The starting design is a 118-residue nanobody modelled against a phage DNA packaging protein, lying across a surface made of helices, strands and a loop near the target's C-terminus.

Target: MPDYAFYRESYLGEDIPEAQFPRFLRRAEAELARMRDVYAVAPRPGLDPDNAEAMALCAIADAVYEFAQEDEARGLSGMTVGSVSESYTAPPELCATTLALRAAHYRHEAGYYLQIGRWLPHA

Starting nanobody: QVQLQESGGGLVQAGGSLRLSCAGSGRTSGIDILAWFRQAPGKEREFVSSIVTANNFTVYRDSVKGRFTIARDNAANAVYLQMNSLKPEDTAVYYCAAMDSGGDESYWGQGTQVTVSS

Numbering is sequential along each chain, with no antibody scheme applied. The binder's Ile33, Ala35, Phe37, Ala97, Met99, Ser106 and Trp108 gather around target Trp119. In CDR2, Val52 meets target Ala42, Phe57 lies on target Pro43, Pro49 and Glu53, and Val59 touches target Arg36. Framework Phe47 and Arg61 engage target Asp37. All structures and binding effects here are computed and would need confirming by experiment. The starting design is the first reference.

The variant p.Ile33Tyr + p.Ala35Ser + p.Asn55Gln is predicted to impair binding severely. Binder Ile33 and Ala35 both rest on target Trp119 in the reference, while Asn55 only grazes target Pro49. The variant has no reliable pose. Added bulk and polarity beside the indole may be responsible, but the substitutions cannot be separated.

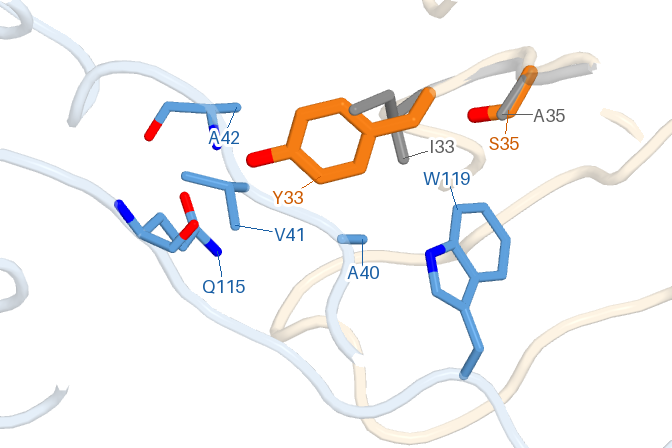
The p.Ile33Tyr and p.Ala35Ser side chains, overlaid on the reference pose near target Ala40 and Trp119, with old side chains gray, new ones orange and target residues blue. In every panel, a dashed line is a polar contact in that particular model; some don't hold up in repeat predictions, and the text doesn't count them.

With p.Ala35Ile + p.Phe57Arg + p.Ala98Val, predicted binding is impaired. Binder Arg57 forms salt bridges with target Asp50 and Glu53 but gives up the contact with Pro43, and Ile35 adds target Ala40 to its Trp119 contact. The pose shifts, and binder Ile33 leaves both Ala40 and Trp119. The new charge pairs apparently do not make up for the rearrangement.

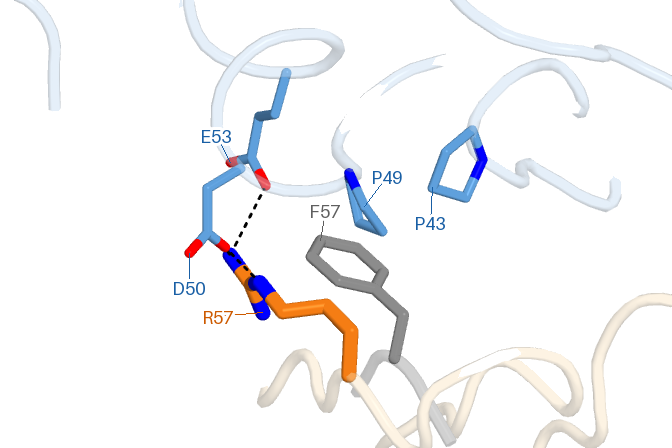
The p.Phe57Arg substitution beside target Pro43, Pro49, Asp50 and Glu53.

On its own, p.Phe57Leu is predicted to impair binding strongly. Leucine keeps target Pro43 but no longer packs against Pro49 or Glu53. Prolines stack well on aromatic faces, and a smaller aliphatic group probably cannot span both of them.

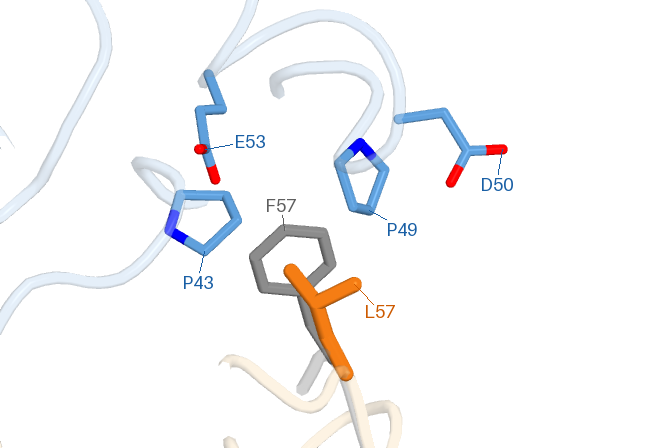
The p.Phe57Leu substitution with target Pro43, Pro49 and Glu53.

A large predicted impairment follows p.Ser106Trp. This CDR3 serine sits against target Trp119 and hydrogen-bonds to the Leu120 backbone. Tryptophan instead reaches target Ala40, Ala42, Gln115 and Gly117 as well as Trp119, with the nanobody in a different pose. The original arrangement seems unable to hold it, and its broader contacts bring no net benefit.

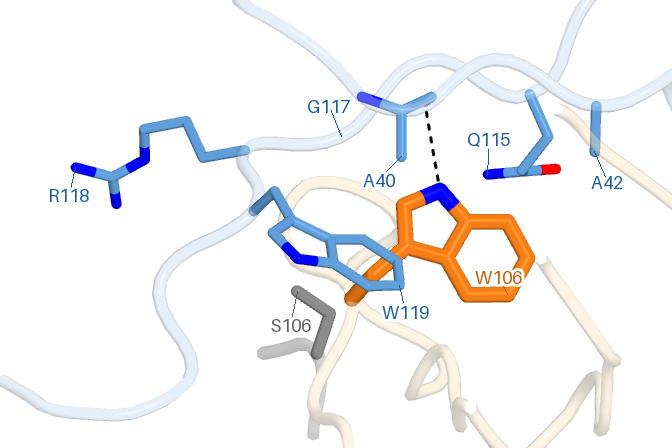
The p.Ser106Trp substitution near target Ala40, Gln115 and Trp119, with the old binder overlaid on the new pose.

The substitution p.Met99Leu is predicted to impair binding. In CDR3, methionine covers target Ala40, Gly117 and Trp119. Leucine loses Gly117, although binder Ile33 picks up target Ala42. Reach along the target strand seems to matter here, beyond hydrophobicity alone.

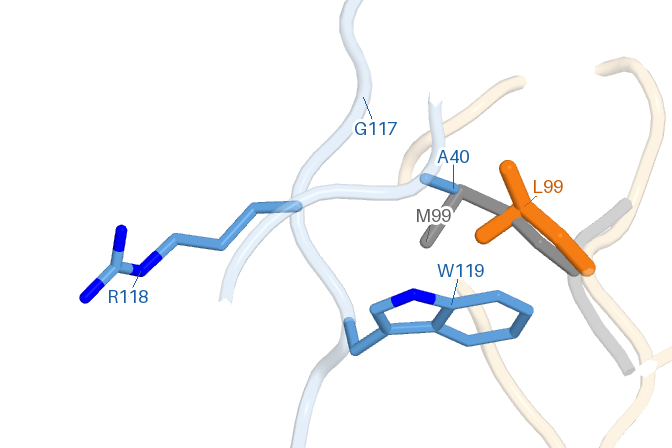
The p.Met99Leu substitution beside target Ala40, Gly117 and Trp119.

Together, p.Asn55Asp + p.Phe57Ile + p.Ala98Gly are predicted to impair binding badly. No dependable pose emerges. Losing the binder's ring at 57 could be enough, as with leucine, though an aspartate near the acidic target helix and a flexible glycine at the base of CDR3 may contribute.

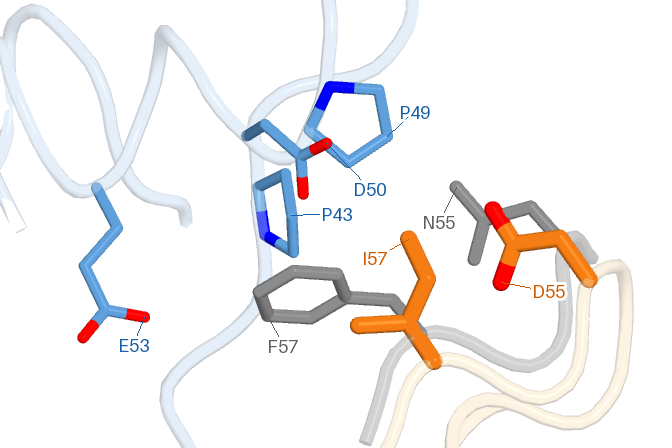
The p.Phe57Ile and p.Asn55Asp substitutions near target Pro49, Asp50 and Glu53.

For p.Ile33Asn, the prediction is sharply impaired binding. The CDR1 isoleucine packs against target Ala40 and Trp119, whereas asparagine merely brushes Ala42. Binder Val52 also loses target Ala42, and binder Trp108 loses target His122. A polar amide is probably a poor fit for this nonpolar patch.

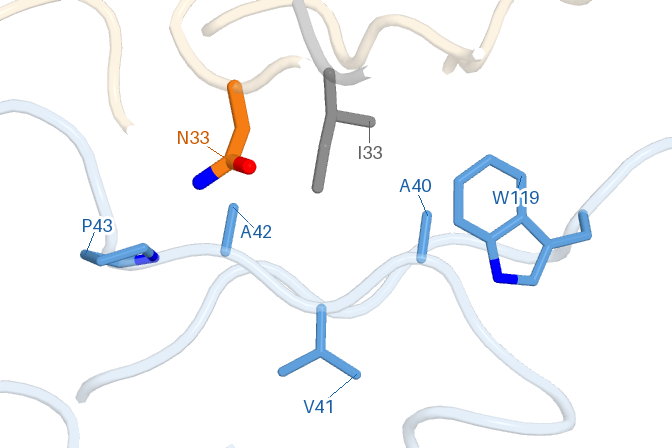
The p.Ile33Asn substitution near target Ala40, Ala42 and Trp119.

Binding is predicted to be impaired by p.Ala98Phe. Old and new side chains alike make only marginal contact with target Trp119, so the contacts do not explain the loss. The ring may crowd the nanobody's own fold.

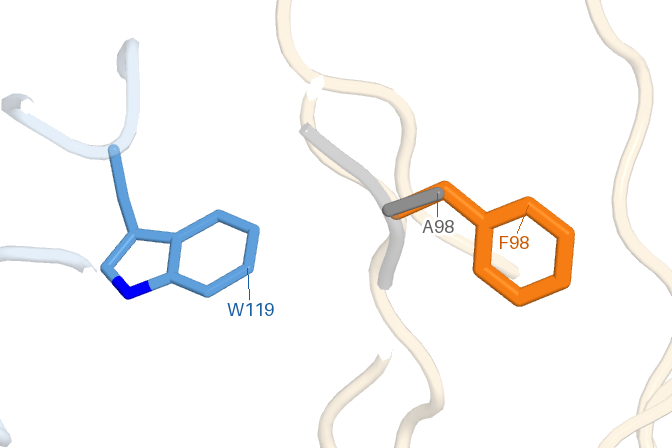
The p.Ala98Phe substitution and target Trp119.

Combining p.Phe57Leu + p.Ala97Thr + p.Met99Gln is predicted to impair binding heavily. The complex cannot be placed with confidence. Binder positions 97 and 99 both become more polar against target Trp119, but leucine at 57 is already costly alone, so their share is unclear.

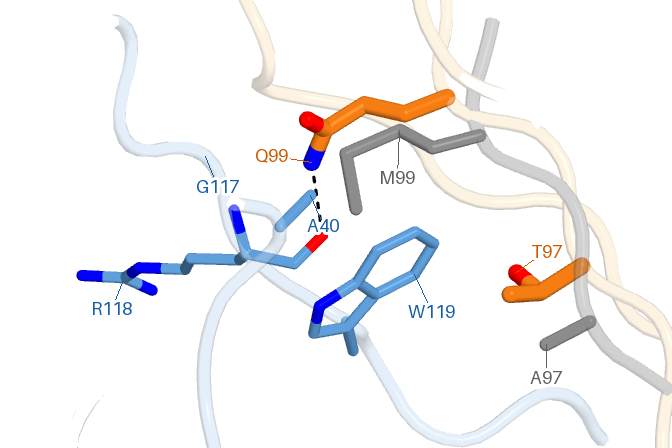
The p.Met99Gln and p.Ala97Thr substitutions near target Ala40, Gly117 and Trp119.

With p.Ser106Lys, predicted binding is greatly impaired. There is no trustworthy pose. A long, charged side chain replaces the short hydroxyl that bonds to the target's Leu120 backbone, and like tryptophan it may simply not fit.

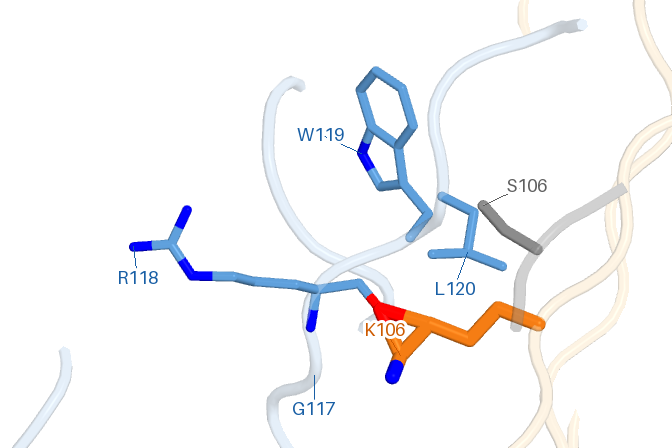
The p.Ser106Lys substitution beside target Arg118, Trp119 and Leu120.

The substitution p.Leu34Val is predicted to improve binding. Neither side chain at this CDR1 position touches the target consistently, so contacts offer no explanation. A change in core packing might better seat the neighbouring binder residues Ile33 and Ala35. This variant becomes the reference.

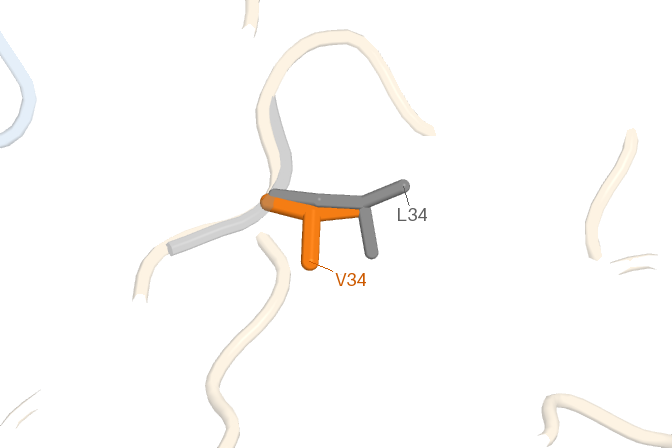
The p.Leu34Val substitution, with no target residue close enough to draw.

On the Val34 background, p.Met99Tyr + p.Ser101His + p.Asp104Gly is predicted to improve binding. Tyr99 keeps methionine's partners and adds target Arg118, including a hydrogen bond to its backbone. His101, where serine had no lasting contact, packs against target Ala40, Gln115 and Ile116 and bonds to the Ala40 backbone. Gly104 drops a faint contact with target Leu120, and binder Phe57 gains target Asp50. Rings with polar groups plausibly suit these strands by covering surface while satisfying exposed backbone, though no single substitution can be credited. All three pass into the new reference.

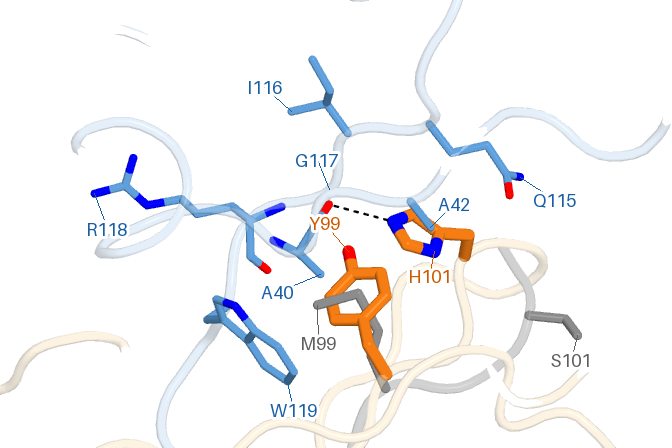
The p.Met99Tyr and p.Ser101His substitutions along target Ala40, Gln115, Ile116 and Arg118.

Next, p.Ala97Trp is predicted to impair binding drastically. No convincing pose remains. The binder's alanine lies directly against target Trp119, and a second indole probably takes the space that residue needs.

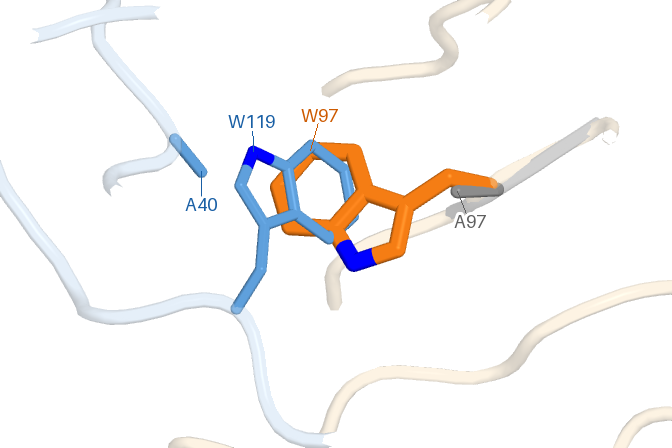
The p.Ala97Trp substitution, overlaid on the reference pose beside target Ala40 and Trp119.

A severe impairment of binding is predicted for p.Phe57Met. The reference ring covers target Pro43, Pro49, Asp50 and Glu53, while the variant has no settled pose. Methionine is long and nonpolar, so the missing feature is likely the flat aromatic face.

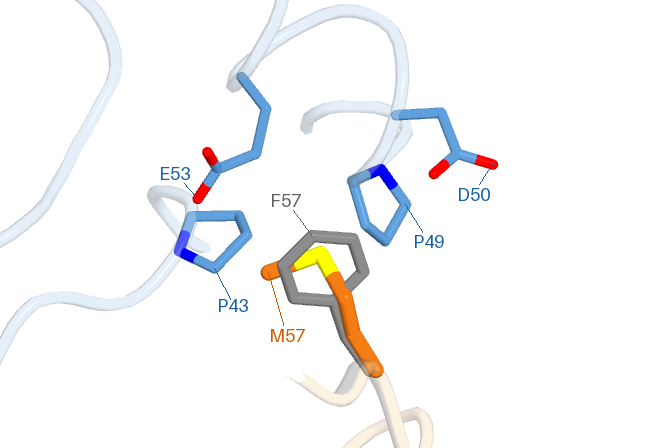
The p.Phe57Met substitution, overlaid on the reference pose near target Pro43, Pro49, Asp50 and Glu53.

The variant p.Ser106Ile is predicted to impair binding strongly. Its pose is uncertain, and isoleucine has no hydroxyl to offer the target's Leu120 backbone. Aromatic, charged and aliphatic replacements all fare poorly, suggesting a need for small size, the hydrogen bond, or both.

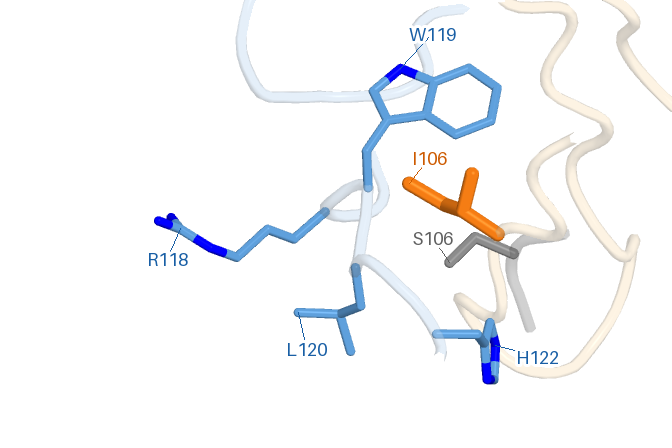
The p.Ser106Ile substitution, overlaid on the reference pose near target Trp119 and Leu120.

With p.Ala98Val, predicted binding is essentially unchanged. Valine, like alanine, only skims target Trp119. Binder Ser106 moves its hydrogen bond from the target's Leu120 backbone to that of Trp119, binder Trp108 trades its Leu120 hydrogen bond for packing, and binder Phe57 loses target Asp50. Position 98 appears to tolerate modest growth, though not phenylalanine. The reference keeps alanine.

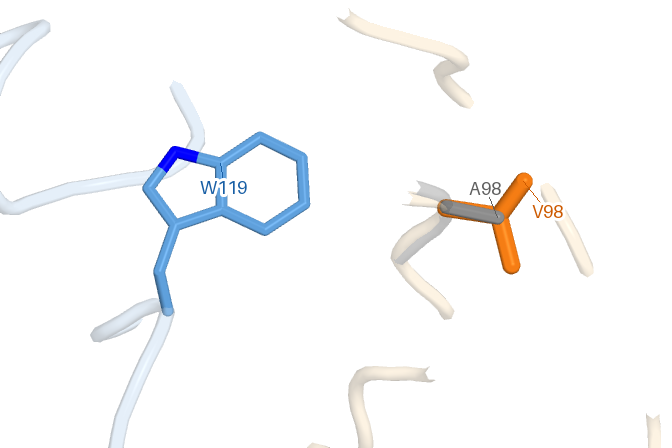
The p.Ala98Val substitution and target Trp119.

The combination p.Val59Ser + p.Tyr99Asp + p.His101Ser is predicted to impair binding profoundly. No credible pose is found. It removes the binder's nonpolar contact with target Arg36 and both CDR3 rings along the strands, and puts a charge where tyrosine met target Ala40 and Trp119. Any of these could contribute.

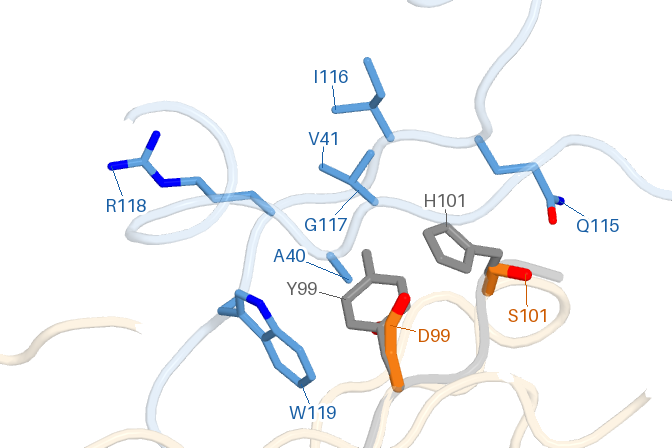
The p.Tyr99Asp and p.His101Ser substitutions, overlaid on the reference pose near target Ala40, Gln115, Arg118 and Trp119.

The best design overall carries p.Leu34Val + p.Met99Tyr + p.Ser101His + p.Asp104Gly. It is predicted to bind far better than the starting nanobody, with a confidently modelled interface.

Final nanobody: QVQLQESGGGLVQAGGSLRLSCAGSGRTSGIDIVAWFRQAPGKEREFVSSIVTANNFTVYRDSVKGRFTIARDNAANAVYLQMNSLKPEDTAVYYCAAYDHGGGESYWGQGTQVTVSS

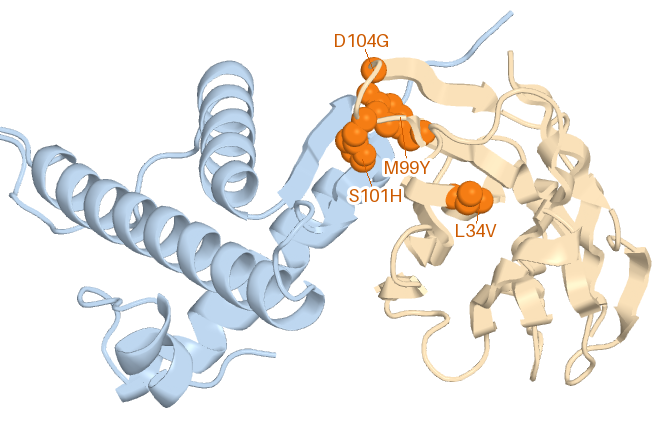
The whole final complex, with the target pale blue, the binder pale orange and side chains that differ from the start as orange spheres.

The predictions favor a binder that surrounds target Trp119 while leaving it room: small Ala35 and Ala97, aromatic Phe37 and Trp108, and Ser106 to hydrogen-bond with the target loop's backbone. Along the target strands at Ala40 and Gln115 to Arg118, they favor binder Tyr99 and His101, gained together with Gly104, which combine ring packing with backbone hydrogen bonds. The target's Pro43 and Pro49 appear to need an aromatic face at binder position 57. Binder Phe47, Val59 and Arg61 hold target Arg36 and Asp37 in the final model, with Arg61 supplying a salt bridge, though none is tested alone. The predictions also prefer valine to leucine at binder position 34, and isoleucine to asparagine at 33, although Ile33 is not among the final model's main contacts. They argue against bulk at binder positions 97, 98 and 106, leucine at 99, and giving up the ring at 57.